# Nanobody design against an Austropuccinia psidii gag-domain protein

Target, a retrotransposon gag domain-containing protein from Austropuccinia psidii MF-1 (possibly one domain of it): MDIQNESLSSEKEALKQLPEPSSWPKFSRTGEYDHMELIDYIYGLFIYVPSISDYWITARLNKAFKGHASIWYTKMKQIHGRRNWPWWKSEIIKEDSKGTWI

Starting nanobody: QVQLQESGGGLVQAGGSLRLSCAASGNISRIGLMGWYRQAPGKEREFVAAITFRGYIRYADSVKGRFTISRDNAKNTVYLQMNSLKPEDTAVYYCASDFGAYWGQGTQVTVSS

The site was mostly helical: target M36, E37, D40, Y41, Y43, G44, F46, I47, Y48, K89, S90 and I93, plus P50 in a loop. All three of the binder's complementarity-determining regions (CDRs) reached it. Numbering is sequential along each chain and follows no antibody scheme.

All structures and binding changes were computed, and none was confirmed experimentally. Each candidate was made from the running best and compared with it.

## 1. T52K, Y56N, F99M

Under these swaps, interaction with the target was predicted to be strongly disfavoured. In CDR2, T52 had hydrogen-bonded to target D40, and Y56 had lain against target D40, Y41 and G44. In CDR3, F99 had covered target Y43, F46 and I47. No reliable pose emerged, and the swaps' effects could not be separated.

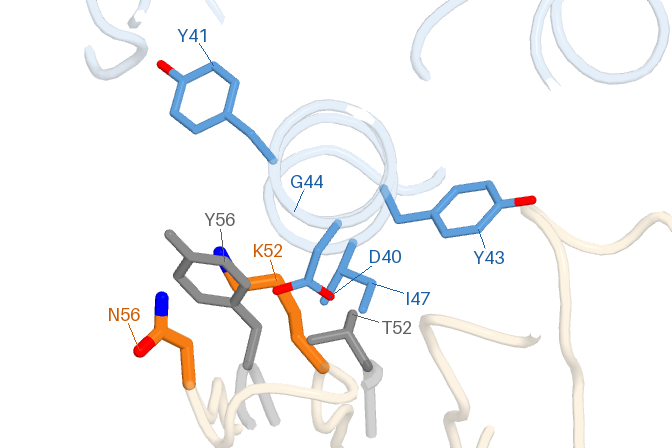
T52K and Y56N near target D40, Y41 and Y43, with old side chains gray, new ones orange and target residues blue. Each close-up shows one of several predicted models, with close polar atoms joined by dashes; only those that persist from model to model count as bonds in the text.

## 2. L33N, G55L, I57M

This combination was predicted to be sharply affinity-reducing. CDR1's L33 had rested on target Y43 and I47, while CDR2's G55 and I57 only grazed the target. Polar asparagine may have suited that hydrophobic patch poorly, but there was no dependable pose to check.

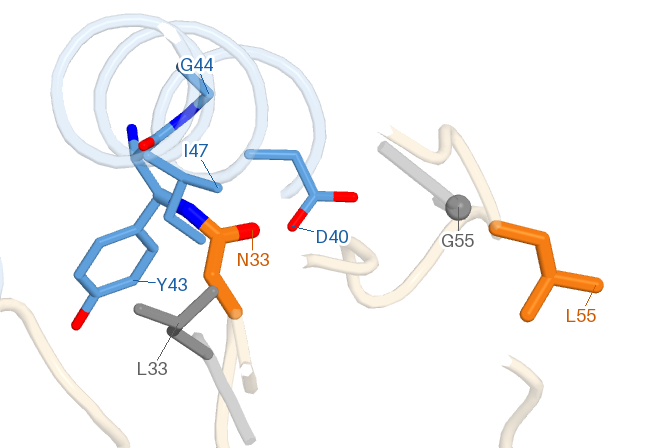
L33N and G55L near target D40, Y43 and I47.

## 3. L33I

What L33I did to predicted binding was reduce it. Isoleucine is as hydrophobic as leucine but branches nearer the backbone. The pose became uncertain, suggesting that shape mattered against target Y43 and I47.

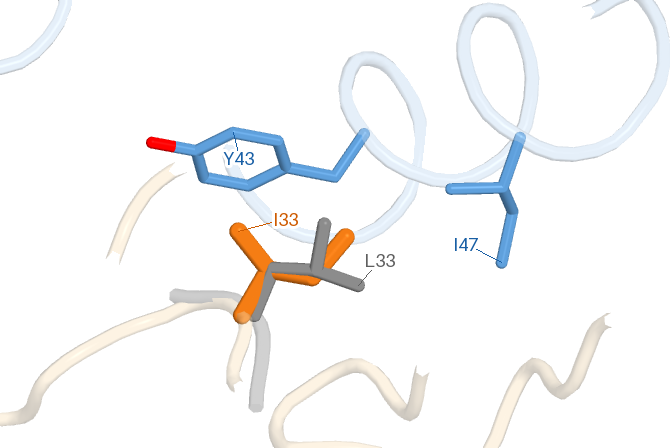
L33I beside target Y43 and I47.

## 4. S29E, F53Q, D98L

Modeling suggested that the binder lost much of its affinity, with no settled pose. CDR1's S29 had brushed target M36, and the backbone of CDR2's F53 had bonded to target D40. CDR3's D98 had formed a hydrogen bond to target Y43 and a salt bridge to target K89, neither of which leucine's side chain can make.

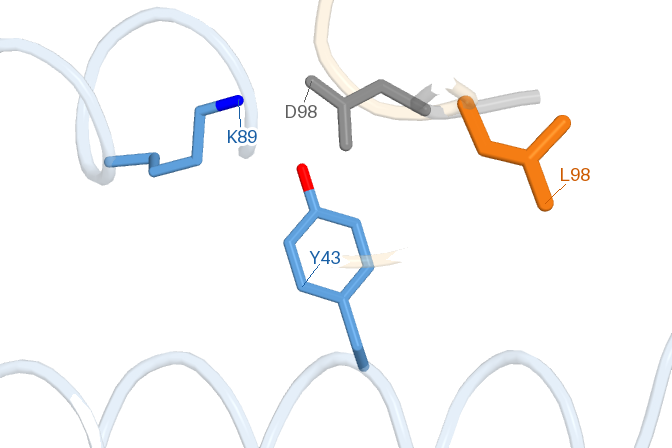
D98L, overlaid on the earlier pose, near target Y43 and K89.

## 5. L33M

The computed verdict on L33M was reduced binding. Methionine still met target Y43 and I47, and binder A50 and D98 gained packing against those residues, I47 and Y43 respectively. The contacts did not explain the decline.

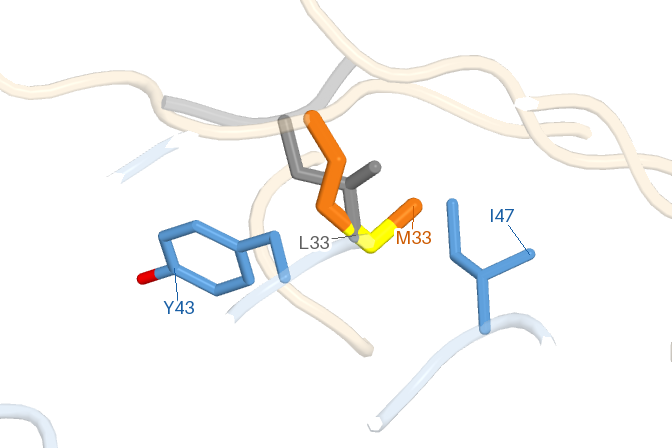
L33M beside target Y43 and I47.

## 6. G32I, Y56D, R58P

With these swaps, predicted interaction was heavily disfavoured, and no trustworthy pose remained. CDR1's G32 had skimmed target D40, Y43 and K89, and CDR2's R58 had leaned on target I47 and P50. Crowding at 32, an acid at 56 near target D40, or proline's backbone constraint could each have contributed.

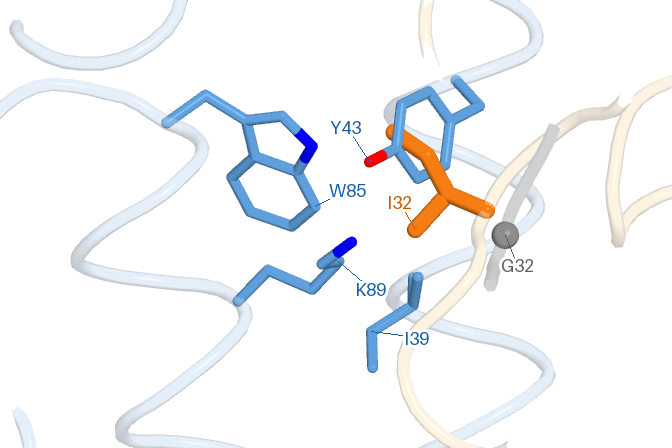
G32I, overlaid on the earlier pose, near target Y43, W85 and K89.

## 7. S29H, T52V, D98S

This set was modelled as strongly affinity-reducing and gave no clear pose. Valine resembles threonine but lacks the hydroxyl that probably bonded to target D40. Serine at 98 also removed the charge facing target K89.

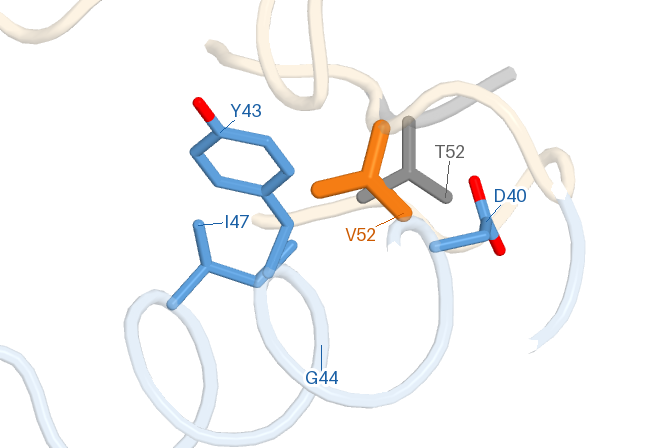
T52V, overlaid on the earlier pose, near target D40 and Y43.

## 8. T52N

What T52N did to expected binding was reduce it greatly, leaving no credible pose. Asparagine can donate hydrogen bonds, so polarity alone seemed insufficient. Threonine's compact shape may have let it bond to target D40 while packing against target Y43.

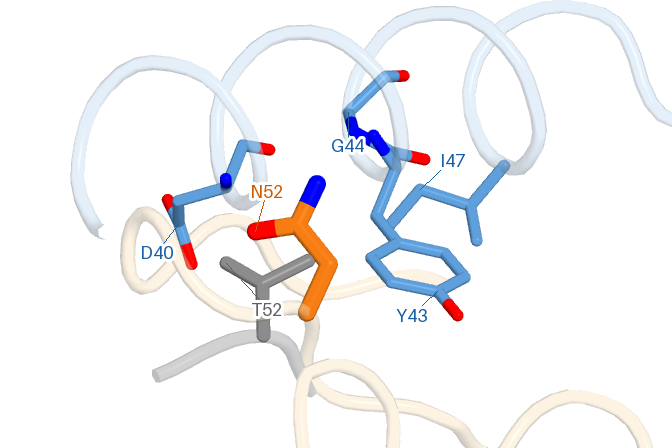
T52N, overlaid on the earlier pose, near target D40 and Y43.

## 9. S29T, T52I, D98N

Modeling suggested a large loss of affinity, and the binder could not be placed with confidence. Isoleucine kept threonine's branching without its hydroxyl, while asparagine kept aspartate's size without its charge. The links to target D40 and K89 may both have suffered.

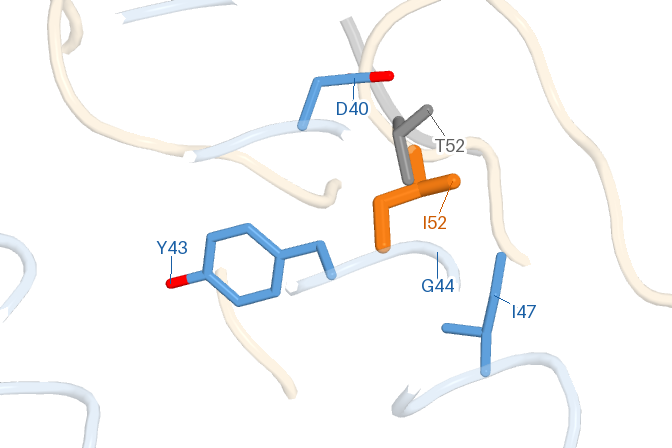
T52I, overlaid on the earlier pose, near target D40 and Y43.

## 10. S29N, T52L, R54K

The predicted verdict was much reduced binding, without a reliable pose. CDR2's R54 had packed against target E37 and D40 and formed a salt bridge with E37. Lysine preserved that charge, so losing T52, already costly alone, was a plausible cause.

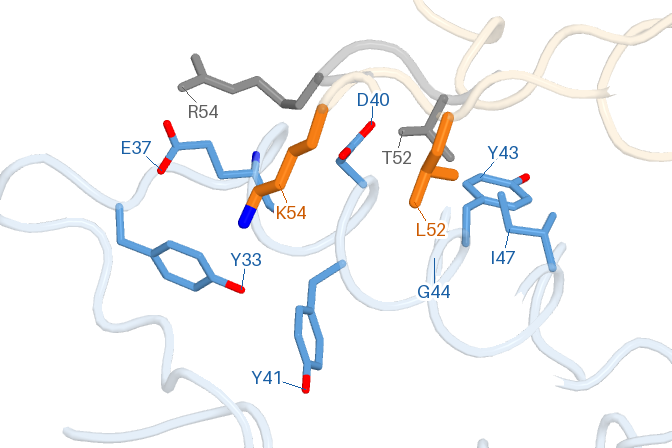
R54K and T52L, overlaid on the earlier pose, near target E37, D40 and Y43.

## 11. R54L, G55S, D98E

Under these swaps, predicted interaction was essentially unaffected. L54 gave up the salt bridge to target E37 but kept its packing and its backbone bond to target D40, which S55 still only grazed. E98 preserved both links to target Y43 and K89. Binder R30 lost its hydrogen bond to target S90, and binder F99 its contact with target I47. The E37 bridge appeared dispensable, but the swaps were not carried forward.

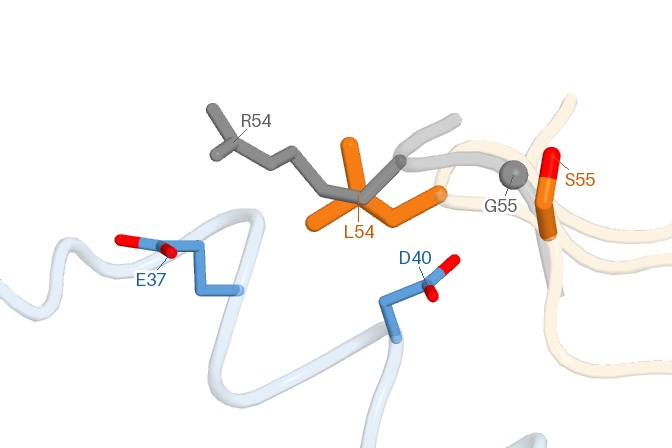
R54L and G55S beside target E37 and D40.

## 12. L33K, Y56H, I57V

This trio was computed to be severely affinity-reducing, with the pose unresolved. Lysine brought a charge to the spot where leucine had met target Y43 and I47, a possible penalty that the other swaps prevented isolating.

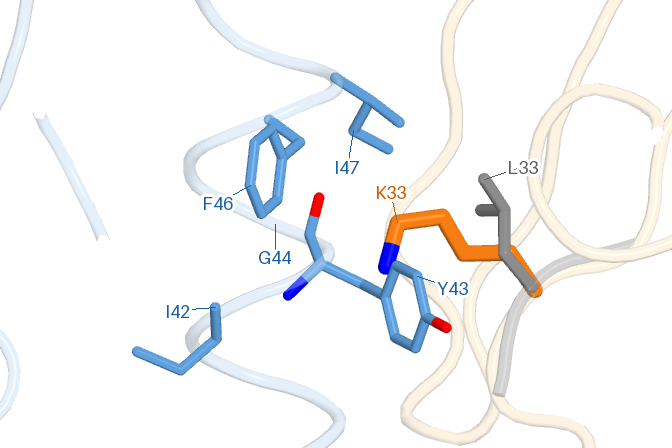
L33K, overlaid on the earlier pose, near target Y43, F46 and I47.

## 13. S29W, Y56H, D98Y

What these swaps did to predicted binding was cut it sharply. Tyrosine at 98 could not form the salt bridge to target K89, and histidine shortened the side chain facing target Y41. Without a dependable pose, neither explanation could be checked.

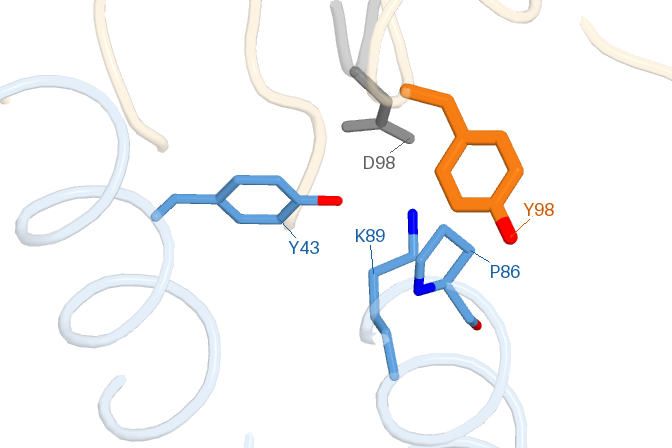
D98Y, overlaid on the earlier pose, near target Y43 and K89.

## 14. D98G

Modeling suggested that, upon D98G, the binder lost much of its affinity and had no settled pose. Glycine removed the carboxylate serving target Y43 and K89 and may have loosened CDR3. Since glutamate had been tolerated in candidate 11, the acidic group probably mattered more than exact length.

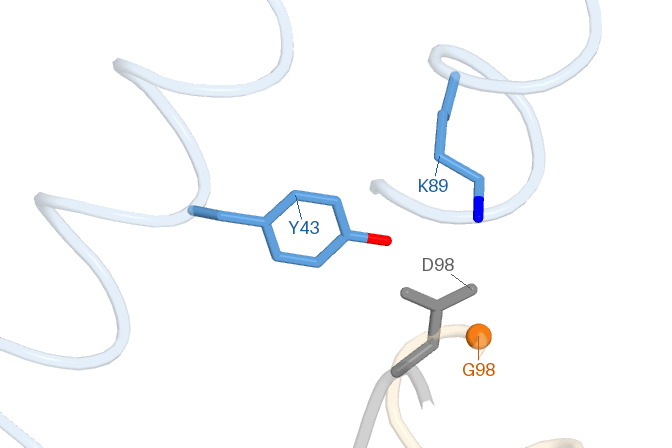
D98G, overlaid on the earlier pose, near target Y43 and K89.

## 15. L33I, I57E, F99H

The modelled verdict was greatly reduced binding, with no clear pose. L33I alone had cost less. The further drop may have come from polar histidine replacing F99 against target Y43, F46 and I47, or from the new charge at 57 near target I47.

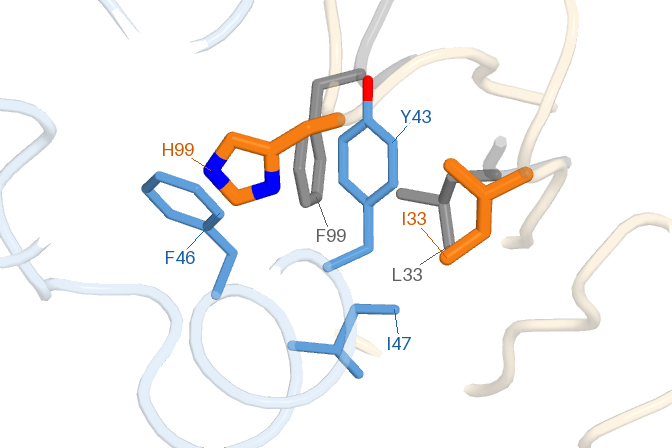
F99H and L33I near target Y43, F46 and I47.

## 16. Y56R

Under Y56R, interaction was predicted to be favoured. Tyrosine had packed against target D40, Y41 and G44. Arginine kept the Y41 contact and formed a salt bridge with D40, although binder R30 lost its bond to target S90. A long, positive side chain apparently suited this adjacent acid and aromatic ring. This became the running best.

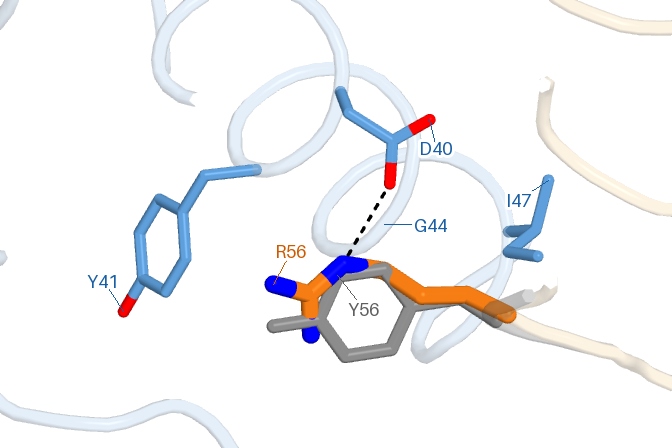
Y56R beside target D40, Y41 and G44.

## 17. R30W, R54H, D98Y

This combination was predicted to be strongly affinity-reducing and yielded no trustworthy pose. CDR1's R30 had bonded to target K89 through its backbone, and R54 had paired with target E37. Losing the acid at 98 was a likely contributor, given candidate 14.

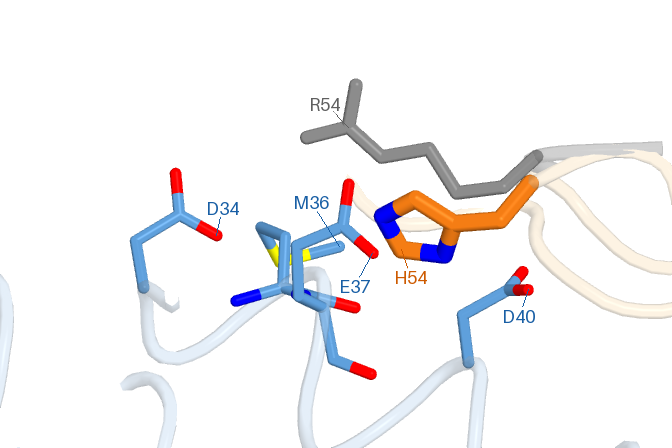
R54H, overlaid on the earlier pose, near target E37 and D40.

## 18. S29F, F53R, R54L

What these swaps did to predicted binding was improve it. R53 added packing against target M36, which F29 now brushed. L54 dropped the salt bridge to target E37 but kept its packing, and both 53 and 54 retained backbone bonds to target D40. Binder D98 lost its hydrogen bond to target Y43. Better coverage of M36 may have helped, though no swap was isolated. All three were carried forward.

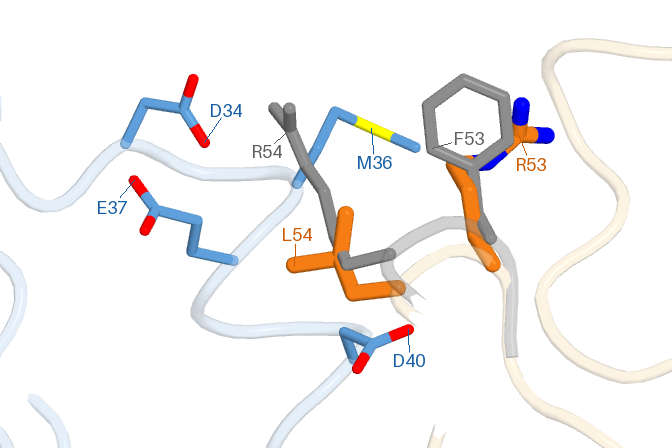
R54L and F53R near target M36, E37 and D40.

## What the target wants

The overall best was candidate 18, carrying S29F, F53R, R54L and Y56R. It was predicted to bind far better than the start, with moderate confidence in its interface.

Final sequence: QVQLQESGGGLVQAGGSLRLSCAASGNIFRIGLMGWYRQAPGKEREFVAAITRLGRIRYADSVKGRFTISRDNAKNTVYLQMNSLKPEDTAVYYCASDFGAYWGQGTQVTVSS

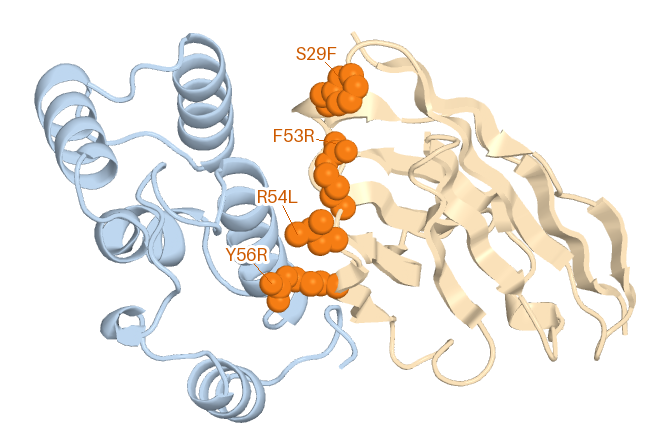
The final complex, with the target pale blue, the binder pale orange and side chains that differ from the start as orange spheres.

The predictions favoured surrounding target D40 with CDR2: threonine at 52, backbone hydrogen bonds from 53 and 54, and arginine at 56, which also packed against target Y41. Arginine at 53 reached target M36, and leucine sufficed at 54.

On target Y43, F46 and I47, they favoured hydrophobic cover from binder L33 and F99, although F99 was never changed alone. Target K89 was best met by an acid at binder 98, alongside the backbone bond from binder R30.

They argued against replacing T52, removing the charge at 98, or exchanging L33 even for similar hydrophobic residues. Shorter polar or acidic residues at 56 also fared poorly, though only in combination with other swaps.